Supplementary Note: Sequential substitutions in a nanobody directed at a Bacillales phage protein

The target was a phage protein from Bacillales, possibly a single domain of it, with the sequence MKTEFTYKLSPEAKWAHDVKGNAAPVYVKIALNVTEEYATTKYGIAHNILIPFVAEQTLTDESHIQPISLEEYIAETNNE
The starting binder was a nanobody with the sequence EVQLVESGGGLVQAGGSLRLSCAASGSVFGVLSTGWYRQAPGKQRVVVASILKGLPPRYSNSVKGRFTISRDNAKNTVYLQMNSLKPEDTAVYYCWLNLTPFERYWGQGTQVTVSS

Folding the sequences together gives this model.
Amino acid sequence: MKTEFTYKLSPEAKWAHDVKGNAAPVYVKIALNVTEEYATTKYGIAHNILIPFVAEQTLTDESHIQPISLEEYIAETNNE
Amino acid sequence: EVQLVESGGGLVQAGGSLRLSCAASGSVFGVLSTGWYRQAPGKQRVVVASILKGLPPRYSNSVKGRFTISRDNAKNTVYLQMNSLKPEDTAVYYCWLNLTPFERYWGQGTQVTVSS
């Protein structure tokens, strides 16, 4: 089943800037196809285990990466 | 299975340029991330440039402004344009490709030597 893990990269990671030039957060989504058993029993563990991967792939310190809910991801990336 | 083949390495004078290529073949579908590491003699492998799906390219501070990563999805090939090369850029350069966070492939590496 398709399972989505979402993260917030804090403004200190300096990936993005707002219209005033201030550092702004960036949001990352990783989609995986996993078994239903994995998705129901291992989601929270996998969510944290992927932090080092996100850090490596974004050249961002792990302290600036926060796992977030899919609901928060959607709210922050679909803002009007 | 995925195979990665790097090319474009060689010997170059300081200030010069090289373009590395990384051609992917096999079951290459749905690439999550790709990029370049380098490993200098006696040092750990470090990320030089990275593309994670959905984000713009990211560079280490040591190469920012000098190196450019790009990707040709039609050819399943990733490039690293290296300009203003310095002796400290001397290393074996490896491309990588992740289909998922748990499925990573590496090339065999290509040597870049910058003399001055």
């Amino acid at each position: 089943m398709k399972t989505e893990f979402t993260y917030k990269l804090s403004p200190e990671a300096k990936w993005a800037h707002d219209v005033k030039g201030n550092a702004a957060p960036v949001y990352v989504k990783i989609a995986l196809n996993v078994t239903e058993e994995y998705a129901t029993t291992k989601y929270g563990i996998a969510h944290n285990i992927l932090i080092p991967f996100v850090a490596e792939q974004t050249l961002t310190d792990e302290s600036h990466i926060q796992p977030i809910s899919l609901e928060e991801y959607i709210a922050e990336t679909n803002n009007e | 299975e995925v195979q990665l083949v790097e090319s474009g390495g060689g010997l170059v004078q300081a200030g010069g340029s090289l373009r590395l290529s990384c051609a992917a073949s096999g079951s290459v579908f749905g690439v999550l991330s790709t990029g370049w590491y380098r490993q200098a003699p006696g040092k750990q492998r470090v990320v030089v440039a990275s593309i994670l799906k959905g984000l713009p390219p990211r560079y280490s501070n040591s190469v920012k402004g000098r190196f450019t990563i790009s990707r040709d999805n039609a050819k399943n090939t990733v490039y690293l344009q290296m300009n203003s090369l310095k002796p400290e850029d001397t290393a074996v350069y490896y491309c990588w490709l992740n289909l998922t966070p748990f499925e990573r492939y590496w090339g065999q590496g290509t040597q870049v030597t910058v003399s001055s």

Residues were numbered sequentially along each chain as shown, not by an antibody scheme. Structures and effects on binding alike were plausible estimates from a structure-prediction model; none was measured.

In the starting model, the nanobody covered a patch formed by a target helix (Leu50 to Thr58), the loop after it, neighboring strands and the loop around Trp15. From CDR1, binder Leu32 lay against target Phe53, and Ser33 hydrogen-bonded to Gln57. In CDR2, Leu52 touched Gln57, Leu55 and Pro56 covered Trp15, and Arg58 contacted Trp15 and Leu59 while bonding to the backbone of Ala13. In CDR3, Trp96 engaged Gln57, Pro101 sat among target Leu32, Leu50 and Phe53, and Arg104 formed a salt bridge with Glu56. Each candidate below was built on the best design so far, called the incumbent.

1. Candidate 1 carried p.Pro101Glu, in CDR3. The variant's affinity probably sank far below the incumbent's, and the change was dropped. Pro101 had rested against target Leu32, Leu50 and Phe53, all hydrophobic. With Glu101 the model reached no reliable pose, perhaps because a negative charge suits such surroundings poorly.

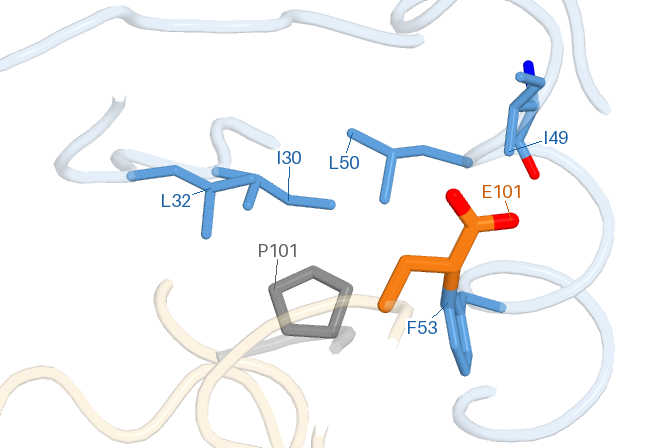
Close-up of p.Pro101Glu, with the old side chain in gray, the new one in orange, and target residues including Leu32, Leu50 and Phe53 in blue. The close-ups each come from a single predicted structure, whose polar contacts are dashed; the discussion ignores those that don't recur across predictions.

2. Candidate 2 carried p.Pro101Gln at the same position. By the model's reckoning, the variant was a far weaker binder than the incumbent, which was retained. Gln101 is uncharged, yet the complex again could not be placed with confidence. Polarity alone may be enough to disturb this hydrophobic contact.

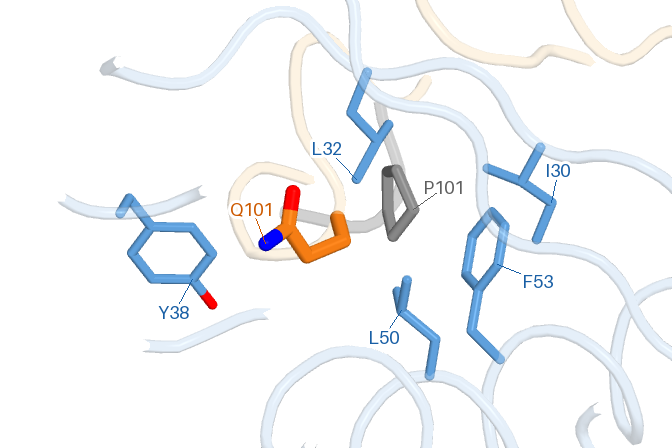
Close-up of p.Pro101Gln near target Leu32, Leu50 and Phe53.

3. Candidate 3 combined p.Leu32Val in CDR1 with p.Phe102Met in CDR3. Together the changes likely disfavored complex formation, and the incumbent stood. Val32 still touched target Phe53, but Met102 gave up Phe102's packing on target Leu50 for a marginal contact with target Leu32. Smaller or thinner hydrophobic side chains may have covered less of the surface; the two effects could not be separated.

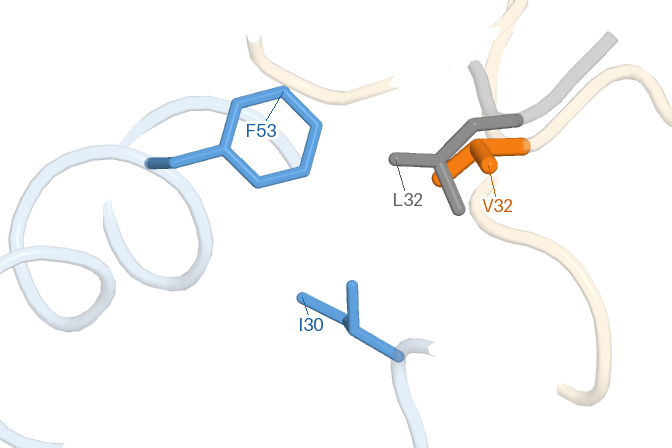
Close-up of p.Leu32Val near target Ile30 and Phe53.

4. Candidate 4 paired p.Tyr59Met in CDR2 with p.Phe102Leu in CDR3. The variant looked to the model like neither a better nor a worse binder than the incumbent, and was not carried forward. Tyr59 had only grazed target Leu59, and Met59 did the same. Leu102 lost the contact with target Leu50 and held no stable replacement, so that contact may matter little, unless Met59 compensated.

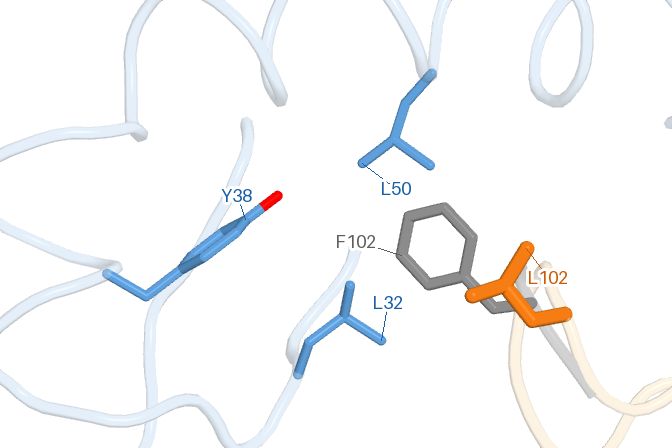
Close-up of p.Phe102Leu near target Leu32, Tyr38 and Leu50.

5. Candidate 5 carried p.Leu52Phe, in CDR2. The variant's affinity probably rose far above the incumbent's, and it became the new incumbent. Leu52 had touched only Gln57, whereas Phe52 reached Val28, Ile30, Phe53, Gln57 and Thr58. The larger aromatic ring plausibly filled more of the space between strand and helix. Elsewhere, Arg58 gained a hydrogen bond to the backbone of target Leu59, and Phe102 packed on target Leu32.

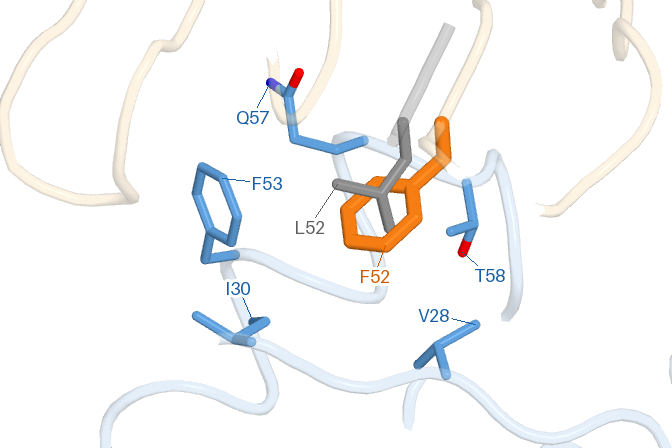
Close-up of p.Leu52Phe near target Val28, Ile30, Phe53, Gln57 and Thr58.

6. Candidate 6 combined p.Phe52Leu with p.Leu55Phe, both in CDR2. By the model's reckoning, the variant was a far weaker binder than the incumbent, which remained in place. Leu52 again touched only Gln57. Phe55 kept Leu55's contacts with Trp15, Val26 and Val28 and added Thr58, but Arg58 lost its bonds to the backbone of Ala13 and Leu59, and Trp96 its bond to Gln57. The smaller residue at 52 probably contributed, though the pairing left Phe55's share unknown.

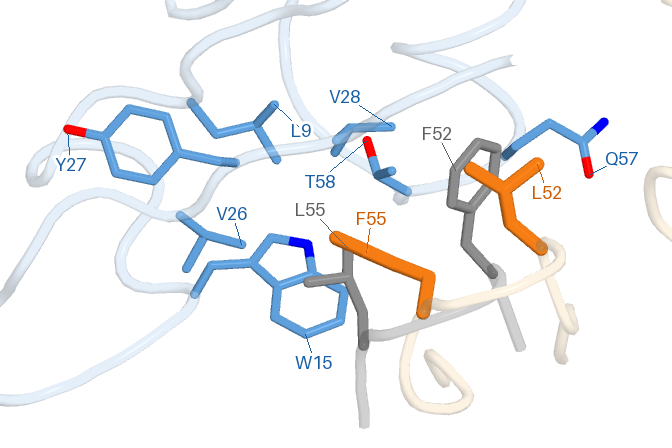
Close-up of p.Leu55Phe and p.Phe52Leu, with target Trp15, Val26, Val28, Gln57 and Thr58 among the residues drawn.

7. Candidate 7 carried p.Ser50Leu, in CDR2. The change likely left complex formation unaffected, and the incumbent was kept. Ser50 had hydrogen-bonded to the backbone of Gln57; Leu50 instead packed on Gln57, Thr58 and target Leu59, while Phe102 lost its contact with target Leu50. Hydrophobic contact may have made up for the missing hydrogen bond.

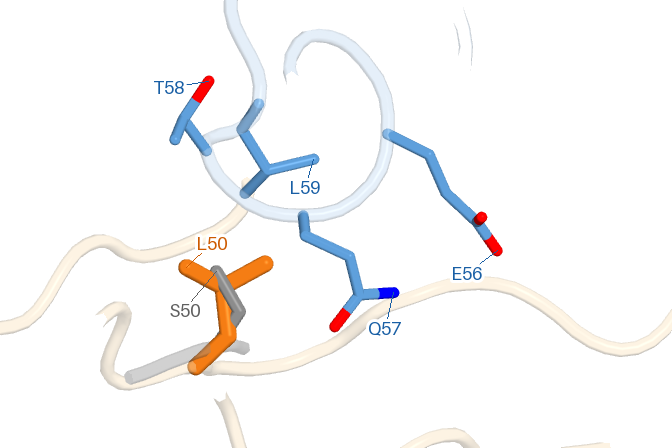
Close-up of p.Ser50Leu near target Glu56, Gln57, Thr58 and Leu59.

8. Candidate 8 paired p.Tyr59Phe in CDR2 with p.Trp96Tyr in CDR3. The variant looked to the model like a better binder than the incumbent and replaced it. The direct contacts barely explained this: residue 59 still only grazed target Leu59, and Tyr96 kept both the packing and the hydrogen bond to Gln57. Nearby, Asn98 gained a bond to Gln57, and Arg58 exchanged a bond to the backbone of Thr58 for one to Thr60. Neither change could be credited alone.

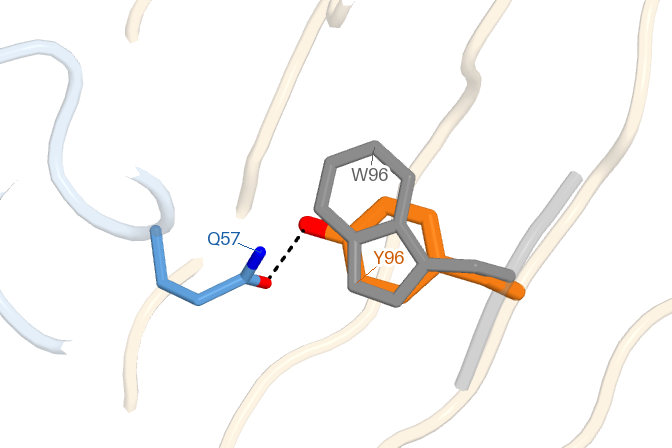
Close-up of p.Trp96Tyr near target Gln57.

9. Candidate 9 combined p.Phe59Tyr in CDR2 with p.Asn98Ser in CDR3. The variant's affinity probably stayed level with the incumbent's, and neither change was adopted. Tyr59 remained at the margin of target Leu59. Ser98 kept Asn98's contact with Phe53 but lost the hydrogen bond to Gln57, which therefore seemed dispensable in this pairing.

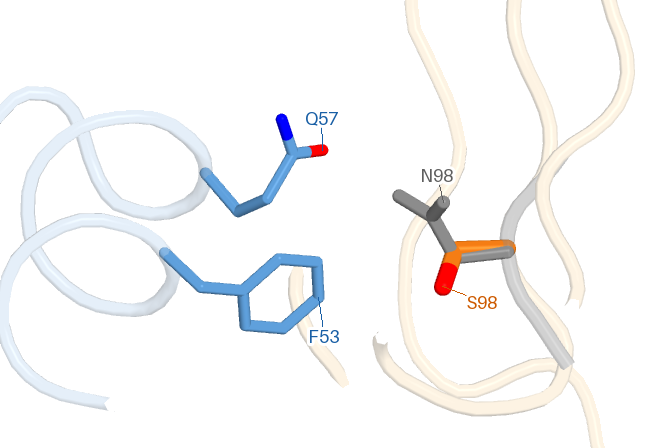
Close-up of p.Asn98Ser near target Phe53 and Gln57.

10. Candidate 10 combined p.Arg58Glu in CDR2 with p.Asn98Ile in CDR3. By the model's reckoning, the variant was a weaker binder than the incumbent, which was retained. Glu58 still touched Trp15 and Leu59 but lost Arg58's hydrogen bonds to the backbone of Ala13 and to Thr60. Ile98 packed on Phe53 and Gln57 without Asn98's hydrogen bond, and Tyr37 lost its bond to Glu56. Fewer polar contacts may explain the decline, with the blame undivided.

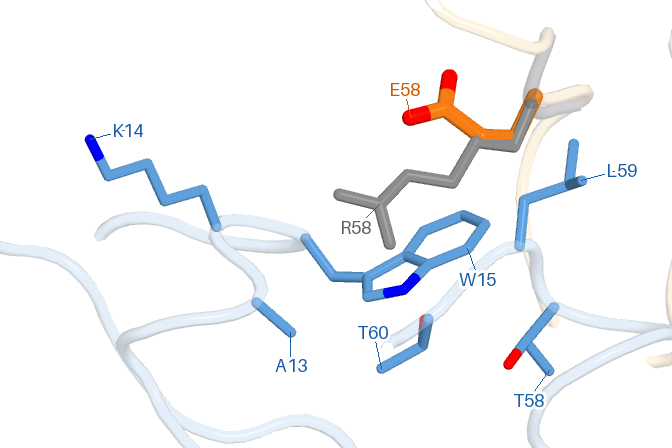
Close-up of p.Arg58Glu, with target Ala13, Trp15, Leu59 and Thr60 among the residues drawn.

11. Candidate 11 combined p.Arg58His in CDR2 with p.Pro101Gly in CDR3. Together the changes likely disfavored complex formation strongly, and the incumbent stood. No dependable arrangement emerged from the model. His58 is shorter than Arg58, and Gly101 has no side chain to rest on target Ile30, Leu32, Leu50 and Phe53; either loss could have contributed.

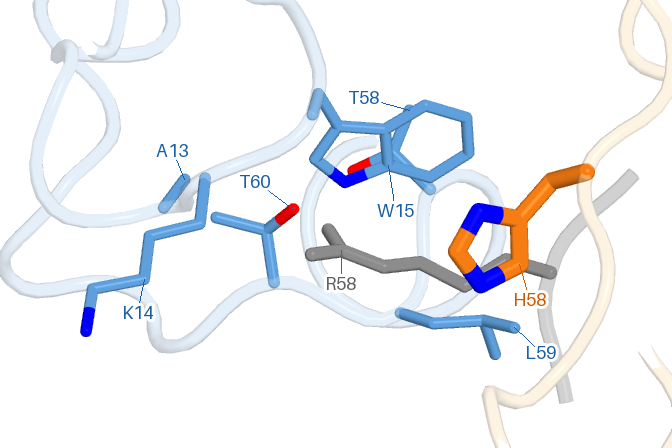
Close-up of p.Arg58His, with target Ala13, Trp15, Leu59 and Thr60 among the residues drawn.

12. Candidate 12 combined p.Phe52Leu in CDR2 with p.Tyr96Trp in CDR3. The variant looked to the model like a far worse binder than the incumbent, and was set aside. Leu52 kept only Gln57 of Phe52's contacts, losing Val28, Ile30 and Thr58, while Trp96 matched Tyr96 in packing on and bonding to Gln57. Tyr37 also lost its bonds to Glu56 and Gln57. The smaller side chain at 52 was the likelier cause, but this pair alone did not prove it.

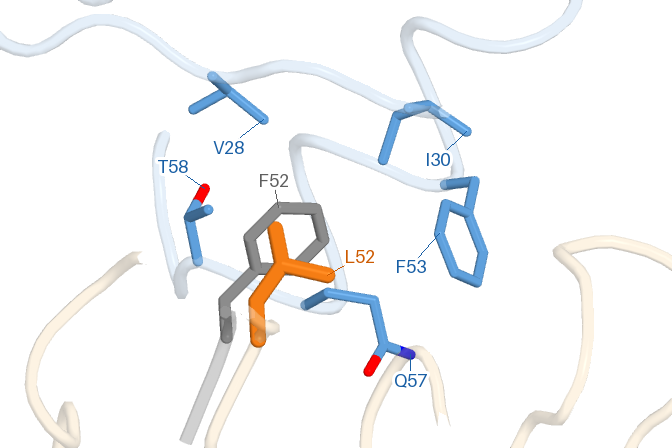
Close-up of p.Phe52Leu near target Val28, Ile30, Phe53, Gln57 and Thr58.

13. Candidate 13 carried p.Pro101Phe, in CDR3. The variant's affinity probably sank far below the incumbent's, and Pro101 was kept. Phe101 is hydrophobic, as the surrounding target residues Ile30, Leu32, Leu50 and Phe53 would seem to favor, yet the model found no trustworthy pose. Its bulk may have been too great for the space proline occupied.

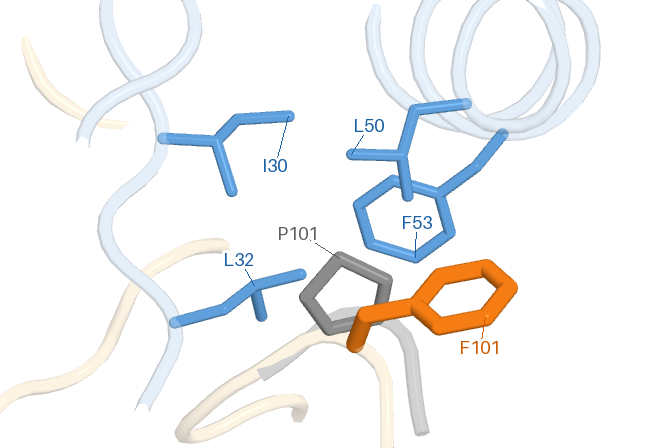
Close-up of p.Pro101Phe near target Ile30, Leu32, Leu50 and Phe53.

14. Candidate 14 combined p.Ser50Leu in CDR2 with p.Asn98Ala in CDR3. By the model's reckoning, the variant was a stronger binder than the incumbent and took its place. Leu50 exchanged Ser50's bond to the backbone of Gln57 for packing on Gln57 and target Leu59. Ala98 held no stable contact, giving up those with Phe53 and Gln57, while Arg104 newly packed on Phe53. Added hydrophobic contact may have helped, but the gain belonged to the pair.

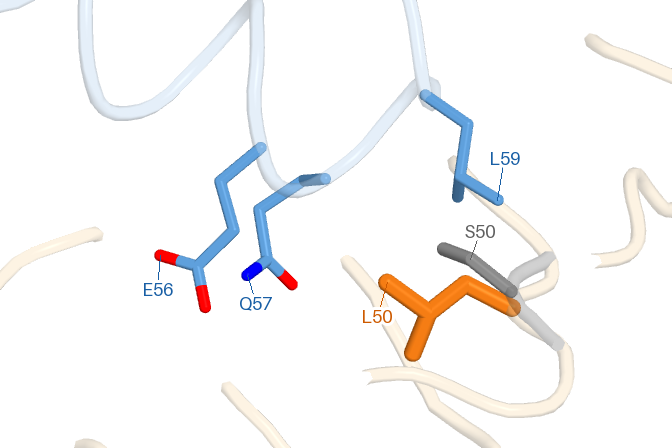
Close-up of p.Ser50Leu near target Glu56, Gln57 and Leu59.

15. Candidate 15 carried p.Ser33Asn, in CDR1. The change likely disfavored complex formation strongly, and the incumbent was retained. Asn33 kept the packing and hydrogen bond to Gln57 and even added a bond to that residue's backbone, while binder Leu50 lost target Leu59. These contacts did not account for so large a drop; the larger side chain may have fitted poorly.

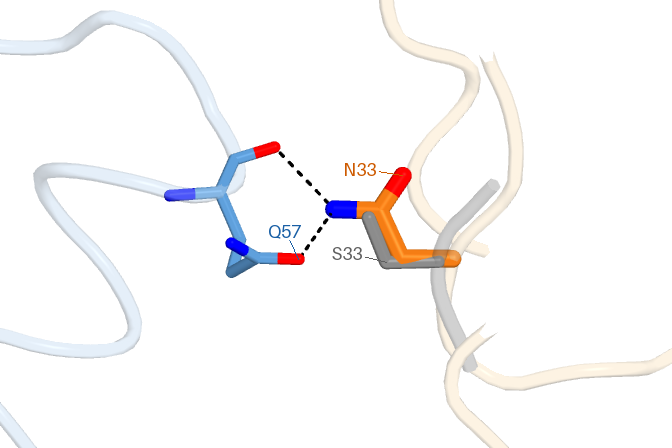
Close-up of p.Ser33Asn near target Gln57.

16. Candidate 16 carried p.Phe52Trp, in CDR2. The variant looked to the model like neither a better nor a worse binder than the incumbent, which stayed. Trp52 kept Val28, Gln57 and Thr58 and added Ile30, Phe53 and Val54. However, Leu55 lost Val28, and Arg104 its salt bridge with Glu56. The wider aromatic contact may have been offset by these losses.

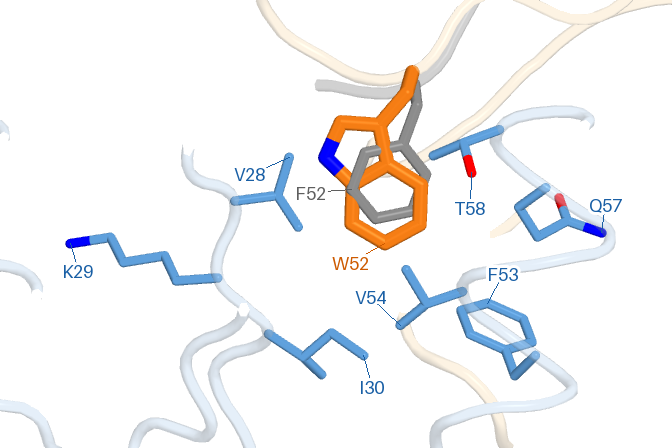
Close-up of p.Phe52Trp, with target Val28, Ile30, Phe53, Val54, Gln57 and Thr58 among the residues drawn.

17. Candidate 17 combined p.Leu32Phe in CDR1 with p.Pro56Phe in CDR2. The variant's affinity probably sank far below the incumbent's, and both changes were dropped. Phe32 kept Ile30 but lost Phe53, and Phe56 only skimmed Trp15, which Pro56 had packed against. Bulkier rings may have fitted badly at one or both sites.

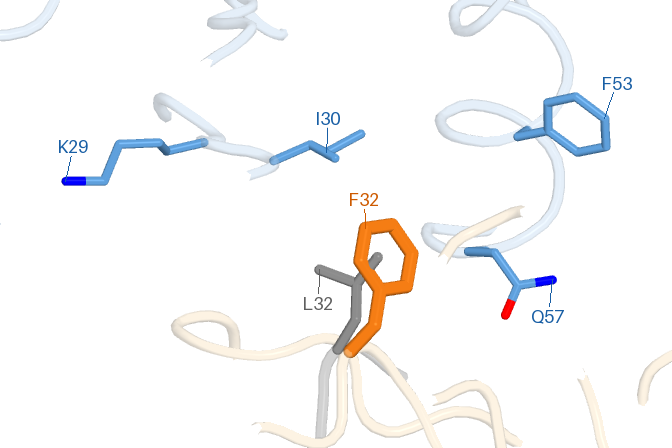
Close-up of p.Leu32Phe near target Lys29, Ile30, Phe53 and Gln57.

18. Candidate 18 carried p.Tyr96Trp, in CDR3. By the model's reckoning, the variant was as good a binder as the incumbent, and Tyr96 was left in place. Trp96 preserved the packing and hydrogen bond to Gln57, consistent with either aromatic side chain serving here. Phe102 regained target Leu50, while binder Leu50 lost target Leu59 and Arg104 its salt bridge with Glu56.

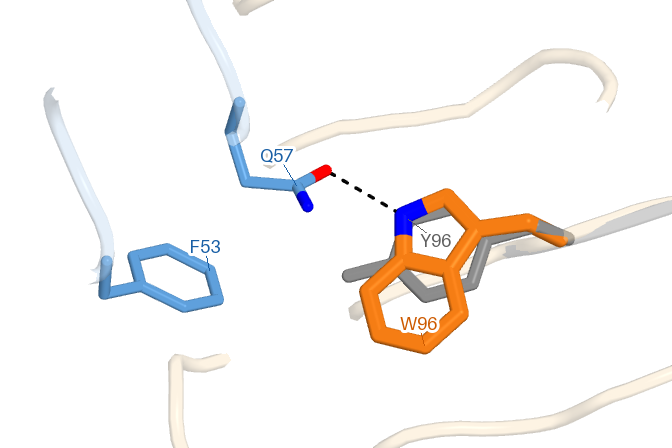
Close-up of p.Tyr96Trp near target Phe53 and Gln57.

The best design overall was candidate 14, which joined p.Ser50Leu, p.Leu52Phe, p.Tyr59Phe, p.Trp96Tyr and p.Asn98Ala. It was predicted to bind far more strongly than the starting nanobody, and its sequence was EVQLVESGGGLVQAGGSLRLSCAASGSVFGVLSTGWYRQAPGKQRVVVALIFKGLPPRFSNSVKGRFTISRDNAKNTVYLQMNSLKPEDTAVYYCYLALTPFERYWGQGTQVTVSS

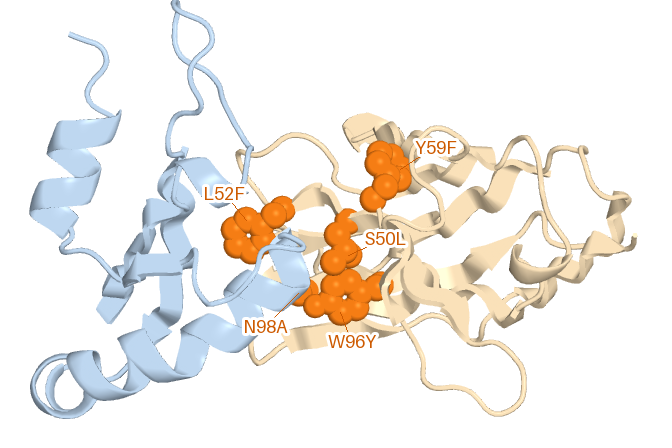
The whole final complex, with the target in pale blue, the binder in pale orange, and the side chains that differ from the start as orange spheres.

What this target wants from a binder, as far as the predictions go, was a close hydrophobic fit edged by a few polar contacts. Position 52 favored a large aromatic residue: phenylalanine brought a large predicted gain, tryptophan matched it, and both pairs that restored leucine fell sharply. Position 101 favored proline against target Ile30, Leu50 and Phe53; glutamate, glutamine and phenylalanine each failed alone, and glycine failed in a pair. Position 33 favored small serine beside Gln57 over asparagine. Position 96 wanted an aromatic side chain that could also hydrogen-bond to Gln57, a role tyrosine and tryptophan both filled.

Other lessons were less certain. Arginine at 58 linked the Trp15 loop to the end of the helix, and glutamate and histidine there appeared only in losing pairs. Leucine at 32 and proline at 56 were likewise best left alone, though their replacements were never tested singly. Position 50 accepted serine or leucine, and position 98 did not seem to need asparagine. Position 59 made little contact whichever residue it held. The predictions therefore favored keeping Pro101 and Ser33, placing a broad aromatic ring at 52, and avoiding charge, polarity or excess bulk where proline meets the hydrophobic patch.